# Nanobody substitutions against a Budvicia aquatica protein

The target is a predicted transcriptional regulator from Budvicia aquatica.

Target sequence: MVRCYLSRMMGERKLKIADVSRATKLPRSTITMLYKETAAQVDFSVVEKLCHYFECHIGDLFEYQRTPSHEQWIREKGRKVTKKLGYWTMHGD

Starting nanobody, numbered sequentially rather than by an antibody scheme: DVQLQASGGGSVQAGGSLRLSCVASQNISEIDTLGWYRQVPGSQRERVALILGELITYAGSVEGRFTISRDNAKNSIYLQMNNLKPEDSAVYYCRAFDGDIYWGQGTQVTVSS

In silico complex, binder last:
């Protein structure tokens, strides 16, 4: 999943949603959805304004995290595929 | 567009004081984020002092010595620099952010020991 760290960055600086909205000229609803991590999408222009405001890189705001369940599923799928083709992969191909 | 004109730089001995001024071409009362930055040749521009709405922050190296302020009636931002040190020597820039970044031209501050 994609994590948004806006709430943490705001807390570190003692900023409220209204403060960020006012400074960036972005709608309060936009800031709220990012703060609560309920946004399904974000415009690049919004990301740019936030990076300007916080003087940070996009990677400071967003991170792709593989959940333990997601990583376990990929690992298990890999093992199931390997088991079906096991003599090929076990022989070091 | 916000045009910014910085002034008040100069040469001063260590322990002295200077006041930098930055005059905006437009009304700054609606601008929430205003600040001063400085740059030594060969280095990146660094934050010195910011007004973030009601909050004011300073770089650790200048805290207690520098004071940022604004006067909306004069469309101006100030940086009062007290107890200046040689390491404060730099070109100082004012900045406004209203969703877009606007820079003033620099003013040179030189502090001799």
């Amino acid at each position: 999943m994609v994590r948004c760290y806006l709430s943490r960055m705001m807390g570190e600086r003692k900023l409220k949603i209204a403060d960020v909205s006012r400074a960036t000229k972005l709608p309060r609803s936009t800031i709220t959805m990012l703060y609560k991590e309920t946004a399904a999408q974000v415009d690049f222009s919004v990301v740019e304004k936030l990076c300007h405001y916080f003087e940070c890189h996009i990677g400071d705001l967003f991170e792709y995290q593989r959940t333990p369940s997601h990583e376990q599923w990929i690992r298990e799928k890999g093992r199931k595929v390997t088991k079906k083709l096991g003599y090929w992969t076990m022989h070091g191909d | 567009d916000v045009q910014l004109q910085a002034s008040g730089g100069g040469s001063v001995q260590a322990g002295g004081s200077l006041r930098l001024s930055c005059v905006a071409s437009q009304n700054i009362s609606e601008i929430d984020t205003l600040g001063w930055y400085r740059q030594v040749p060969g280095s990146q521009r660094e934050r010195v002092a910011l007004i973030l709405g009601e909050l004011i922050t300073y770089a650790g190296s200048v805290e207690g010595r520098f004071t940022i302020s604004r006067d909306n009636a004069k469309n101006s931002i100030y940086l009062q620099m007290n107890n200046l040190k040689p390491e404060d020597s730099a070109v100082y820039y004012c900045r406004a952010f209203d969703g877009d970044i606007y820079w003033g031209q620099g003013t040179q501050v030189t502090v001799s020991s």

Every structure and every effect on binding described here is computed, not measured.

## Step 1: D98V

The starting binder cannot be placed reliably on the target, so D98 in its CDR3 loop has no known partners. Does trading its negative charge for a hydrophobic valine help?

Prediction: The variant ranks worse. Its placement is also uncertain, so contacts cannot explain why. The starting design remains the current lead.

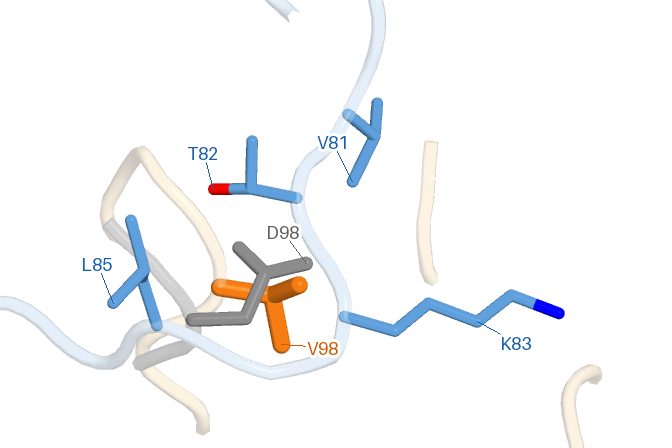
D98V with target V81, T82, K83 and L85, the old binder overlaid on the new pose (old side chain gray, new orange, target residues blue). Throughout, dashed lines are the polar contacts of just the one model drawn; only those that persist from model to model count as bonds in the text.

## Step 2: G99Q

Binder G99, also in CDR3, likewise has no defined contacts. What happens when this flexible glycine gains a polar side chain?

Prediction: Predicted binding is reduced, and G99 stays. There is still no dependable interface to suggest a cause.

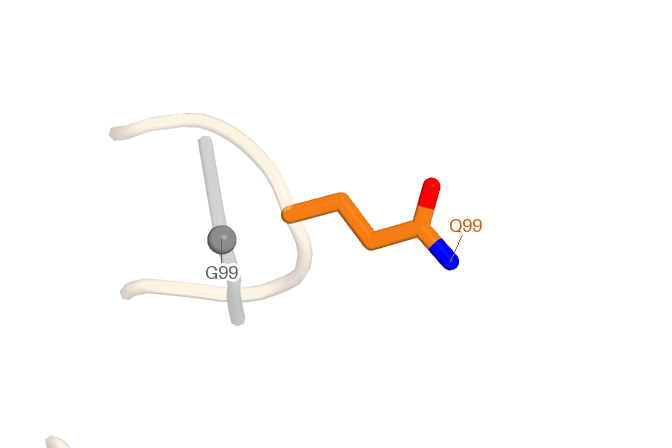
G99Q, the old binder overlaid on the new pose, with no target residue near enough to draw.

## Step 3: D32S/L50N

Neither D32 in the binder's CDR1 nor L50 in its CDR2 has an established partner. How do neutral, polar replacements fare?

Prediction: The pair ranks better and becomes the current lead. The binder now adopts a defined position, with S32 hydrogen bonding to target Y53 and N50 touching and hydrogen bonding to target E55. Either bond could help anchor it, but their contributions cannot be separated.

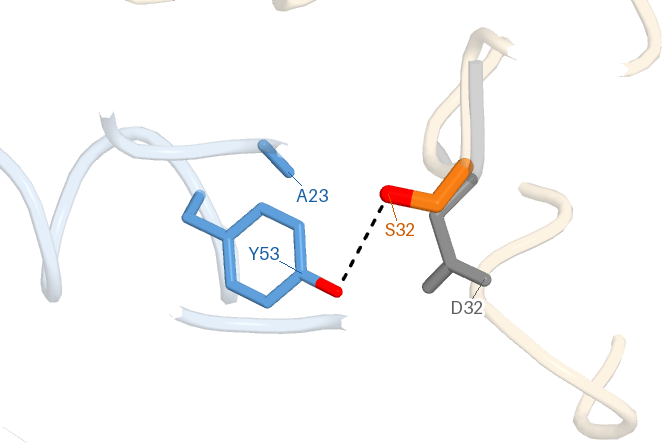
D32S with target A23 and Y53, the old binder overlaid on the new pose.

## Step 4: L55R

Binder L55 in CDR2 rests against target R13. Does a long, positively charged arginine suit this spot?

Prediction: The variant comes out far behind and is dropped. It no longer settles on the target. Repulsion from target R13 is conceivable, but there are no reliable contacts to confirm it.

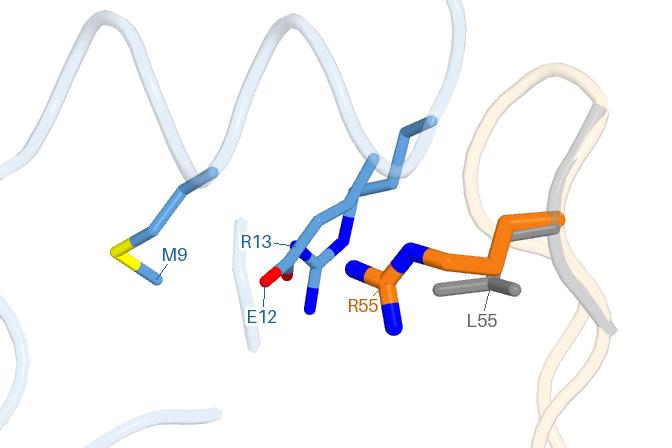
L55R overlaid on the earlier pose, with target M9, E12 and R13.

## Step 5: L55R/D98Q

Arginine again replaces binder L55 beside target R13, while glutamine replaces binder D98, which forms a salt bridge with target K25. What does the combination do?

Prediction: Predicted binding is improved, and both substitutions are kept. R55 forms a salt bridge with target E12 and lies against R13 despite their like charges. Q98 only grazes target A23. Binder I31 gains contact with target D19, R22 and A23, while binder S32 loses its bond to target Y53.

Since L55R alone ranks far worse, its effect depends on position 98. Perhaps releasing target K25 lets the binder shift to accommodate the arginine.

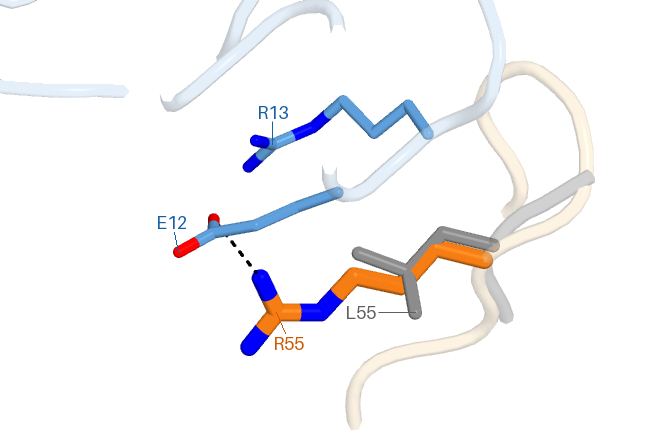
L55R with target E12 and R13.

## Step 6: T33W/F97R

Binder T33 in CDR1 hydrogen bonds to the backbone of target Y53 and touches Y53 and E55. Binder F97 in CDR3 sits against target T24, H52 and Y53. Can tryptophan and arginine fill these roles?

Prediction: The design ranks far worse, loses its defined placement and is discarded. Tryptophan may crowd a tight site, while arginine removes an aromatic ring from aromatic neighbours.

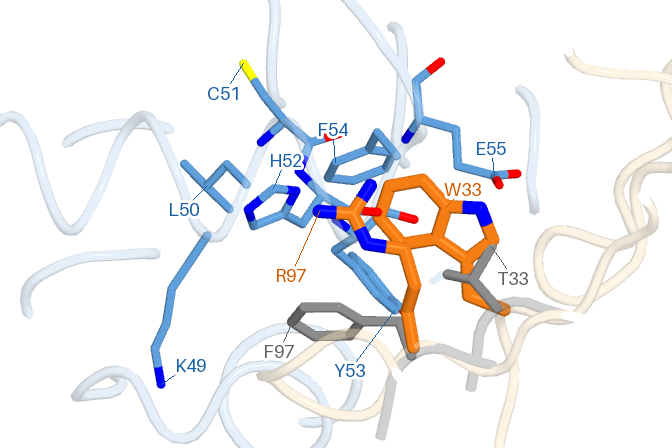
T33W/F97R overlaid on the earlier pose, with target K49 through E55.

## Step 7: L52I

Binder L52 in CDR2 contacts target R13, L15, Y53 and F54. Does moving the side chain's branch closer to the backbone matter?

Prediction: The variant is predicted to bind more tightly and becomes the current lead. I52 keeps target R13 and F54 but exchanges L15 and Y53 for E55. Binder S32 touches and hydrogen bonds to target Y53, binder Q98 bonds to the backbone of target R22, and binder I31 loses its recent contacts. The new shape probably reseats the binder, since all three loops are affected.

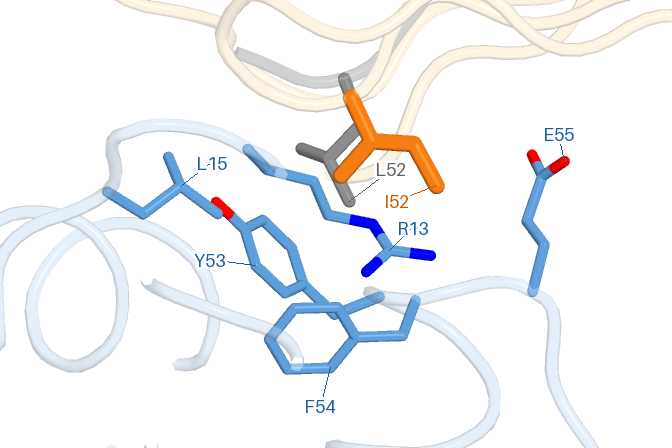
L52I with target R13, L15, Y53, F54 and E55.

## Step 8: S32G/T33R

Binder S32 and T33 both touch and hydrogen bond to target Y53, and T33 also meets target E55. What if the first shrinks and the second becomes long and positive?

Prediction: Predicted binding is sharply reduced, and neither substitution is kept. No reliable complex emerges. Glycine removes a bonding hydroxyl and arginine may be too large, so either could be responsible.

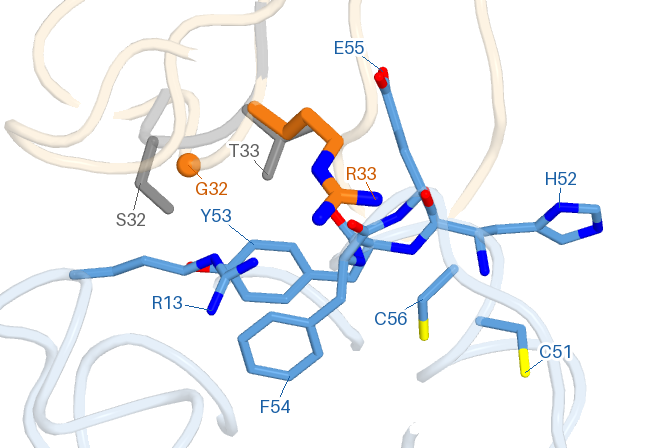
S32G/T33R overlaid on the earlier pose, with target R13 and C51 through C56.

## Step 9: I52W/F97Y

Binder I52 lies against target R13, F54 and E55, and binder F97 against target T24, H52 and Y53. How do larger side chains fare at both?

Prediction: This pair falls far behind the current lead, and its position becomes uncertain. The bulk of tryptophan or the added hydroxyl of tyrosine may not fit.

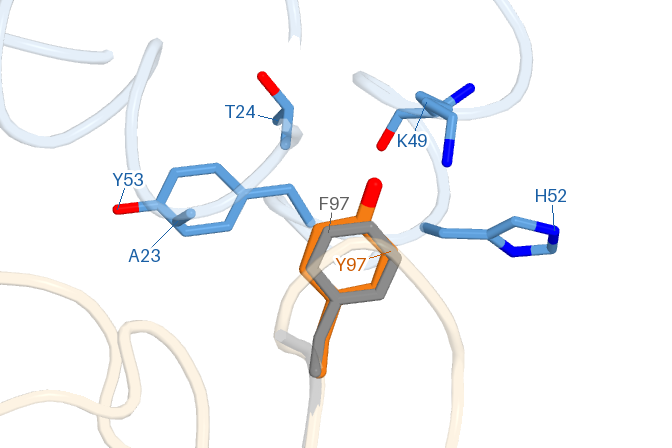
F97Y overlaid on the earlier pose, with target A23, T24, K49, H52 and Y53.

## Step 10: S32T/R55K

Binder S32 bonds to target Y53, while binder R55 pairs with target E12 and leans on R13. What follows from substitutions that preserve the hydroxyl and the positive charge?

Prediction: The design comes out ahead, and both are carried forward. T32 retains the interactions with target Y53 and also reaches L15. K55 keeps the arginine's partners, and binder I52 gains contact with target Y53. Threonine's extra methyl plausibly fills space beside target L15, although lysine may contribute too.

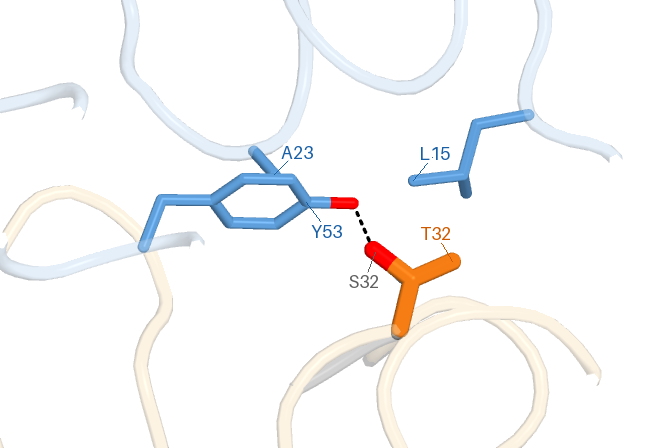
S32T with target L15, A23 and Y53.

## Step 11: E54Y/F97S

Binder E54 in CDR2 forms a salt bridge with target K14 and a backbone-to-backbone hydrogen bond with R13. Binder F97 meets target T24, H52 and Y53. What if the first gains a ring and the second loses one?

Prediction: The variant is predicted to bind far more weakly and is set aside. It has no settled position, possibly because tyrosine cannot pair charges with target K14 and serine cannot cover the surface that phenylalanine does.

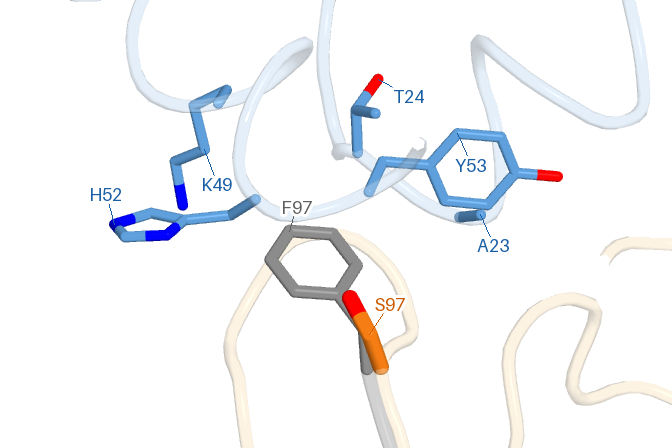
F97S overlaid on the earlier pose, with target A23, T24, K49, H52 and Y53.

## Step 12: E54I/I101S

Binder E54 engages target R13 and K14, and binder I101 in CDR3 touches target H52. Does making the former hydrophobic and the latter polar help?

Prediction: The pair ranks far worse, leaving the current lead in place. Neither new residue holds a consistent target contact, and binder T33 parts from target E55. Losing the salt bridge, the hydrophobic contact or both probably loosens the interface.

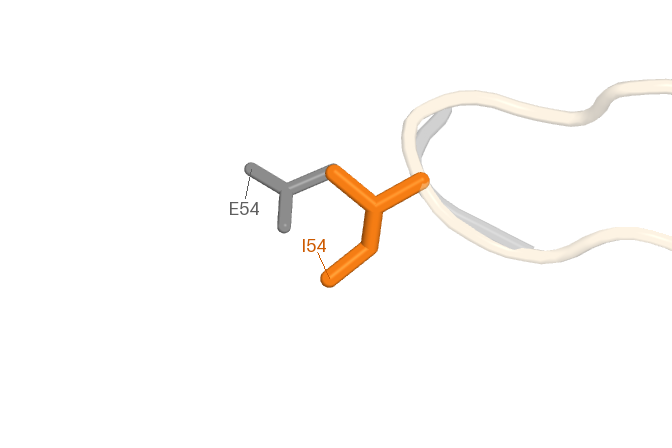
E54I, the old binder overlaid on the new pose, with no target residue near enough to draw.

## Step 13: R95Y/I101N

Binder R95 in CDR3 forms a salt bridge with target E55 and bonds to the backbone of target H52, a residue that binder I101 also touches. Can neutral hydrogen-bonding side chains take over?

Prediction: Predicted binding is greatly reduced, and the pair is dropped. Y95 and N101 both hydrogen bond to target H52, but the salt bridge is gone. Binder T32 and T33 no longer nestle against target Y53, and T33 loses its bond to that residue's backbone. The new bonds apparently cannot repay these losses.

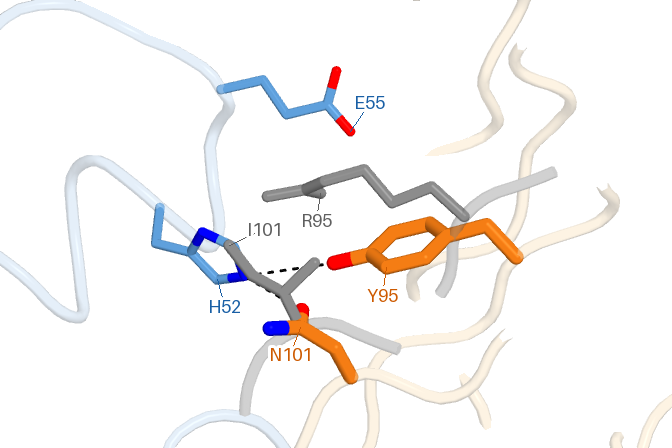
R95Y/I101N with target H52 and E55.

## Step 14: T33V/N50L

Binder T33 bonds to the backbone of target Y53, and binder N50 to target E55. How do nonpolar side chains of similar size compare?

Prediction: They come out far behind and are not retained. V33 still touches target Y53 and L50 touches target E55, but both hydrogen bonds vanish. Binder Y37 and I52 lose contact with target E55, and binder T32 sits less snugly on target Y53, though binder E30 gains contact with target R22. Shape alone seems insufficient here.

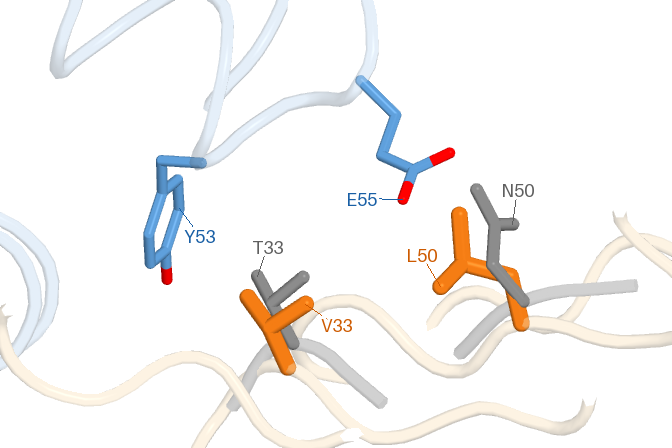
T33V/N50L with target Y53 and E55.

## Step 15: R95F/F97E

Binder R95 engages target H52 and E55, while binder F97 covers target T24, H52 and Y53. What do a ring at 95 and an acid at 97 bring?

Prediction: The variant ranks far worse, cannot be placed reliably and is discarded. Likely causes are the removal of a positive partner for target E55 and the arrival of a charge in a largely aromatic patch.

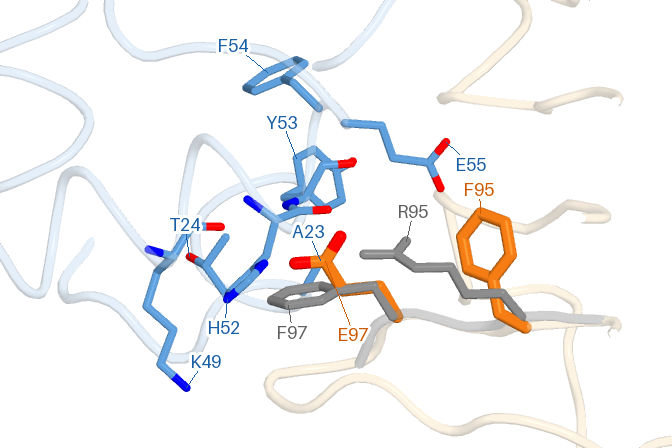
R95F/F97E overlaid on the earlier pose, with target A23, T24, K49 and H52 through E55.

## Step 16: I52Q/K55T

Binder I52 contacts target R13, Y53, F54 and E55, and binder K55 pairs with target E12. Do neutral, polar residues suit these positions?

Prediction: Much weaker binding is predicted, so the current lead stands. The modelled complex becomes uncertain. Glutamine may match the aromatic surface poorly, and threonine cannot form the salt bridge.

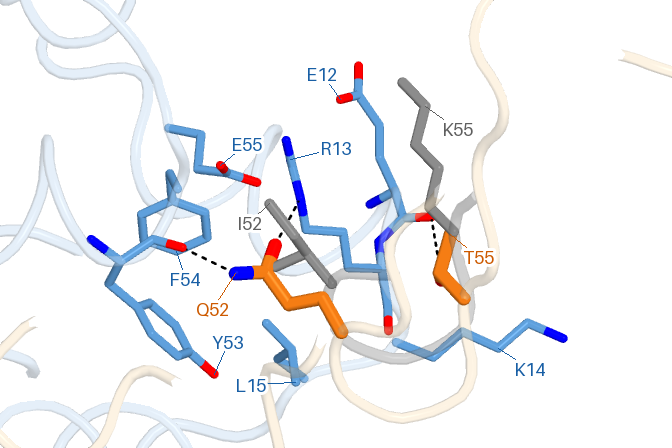
I52Q/K55T with target E12 through L15 and Y53 through E55.

## Step 17: E30G/N50L

Binder E30 in CDR1 only brushes target R22, whereas binder N50 hydrogen bonds to target E55. How does leucine at 50 fare alongside glycine at 30?

Prediction: The design ranks far worse and is not kept. G30 stays at the margin, and L50 touches target E55 without bonding. Binder F97 gains contact with target A23, while binder T33 loses target E55. Together with step 14, this points to the missing N50 hydrogen bond, although N50L is never tested alone.

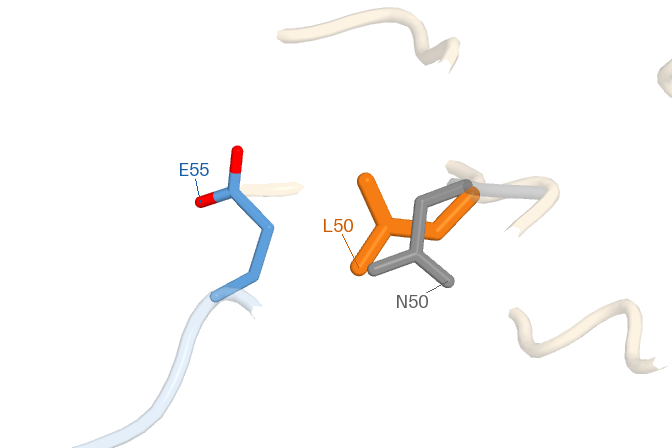
N50L with target E55.

## Step 18: T33R

Binder T33 bonds to the backbone of target Y53 and lies beside the acidic target E55. What does arginine do here on its own?

Prediction: Predicted binding is greatly reduced, and T33 stays. Yet R33 forms a salt bridge with target E55 and bonds to the backbones of H52 and Y53. Binder E30 and T32 also gain contacts with target R22 and D19, respectively. Meanwhile, close packing is lost between binder T32 and target Y53, and between binder Y37 and N50 and target E55. The long side chain probably disturbs its neighbours more than its own bonds are worth.

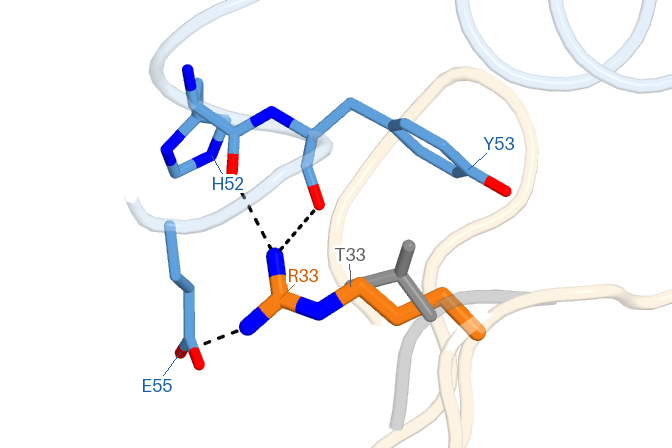
T33R with target H52, Y53 and E55.

## The final design

The best design is the one from step 10. It carries D32T/L50N/L52I/L55K/D98Q and ranks far better than the start in the prediction.

Final sequence: DVQLQASGGGSVQAGGSLRLSCVASQNISEITTLGWYRQVPGSQRERVANIIGEKITYAGSVEGRFTISRDNAKNSIYLQMNNLKPEDSAVYYCRAFQGDIYWGQGTQVTVSS

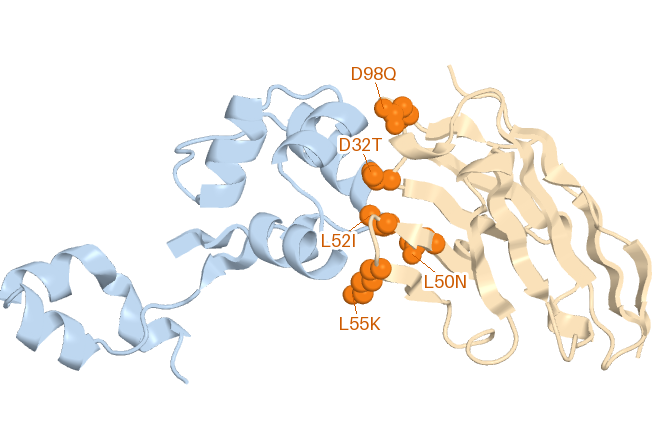
The final complex, with the target pale blue, the binder pale orange and side chains that differ from the start as orange spheres.

## What this target wants from a binder

The predictions favor polar partners around target Y53 and E55. Small hydroxyl-bearing residues at binder 32 and 33 bond to target Y53. Binder N50 and framework Y37 hydrogen bond to target E55, framework R47 bonds to its backbone, and binder R95 supplies the opposite charge.

They also favor closely fitted hydrophobic side chains: binder I52 against target R13, Y53, F54 and E55, binder F97 against target T24, H52 and Y53, and binder I101 against target H52. An acid at binder 54 complements target K14. A base at binder 55 complements target E12, though it comes out ahead only with Q98 present. Binder G99 uses its backbone to bond with target A23 and K49.

The predictions disfavor bulk at binder 33, even when it adds a salt bridge. Designs that replace binder I52 or F97, remove the polar group at 50, or neutralize 54, 55 or 95 also fall far behind. Those changes come in pairs, so each position's share remains an inference.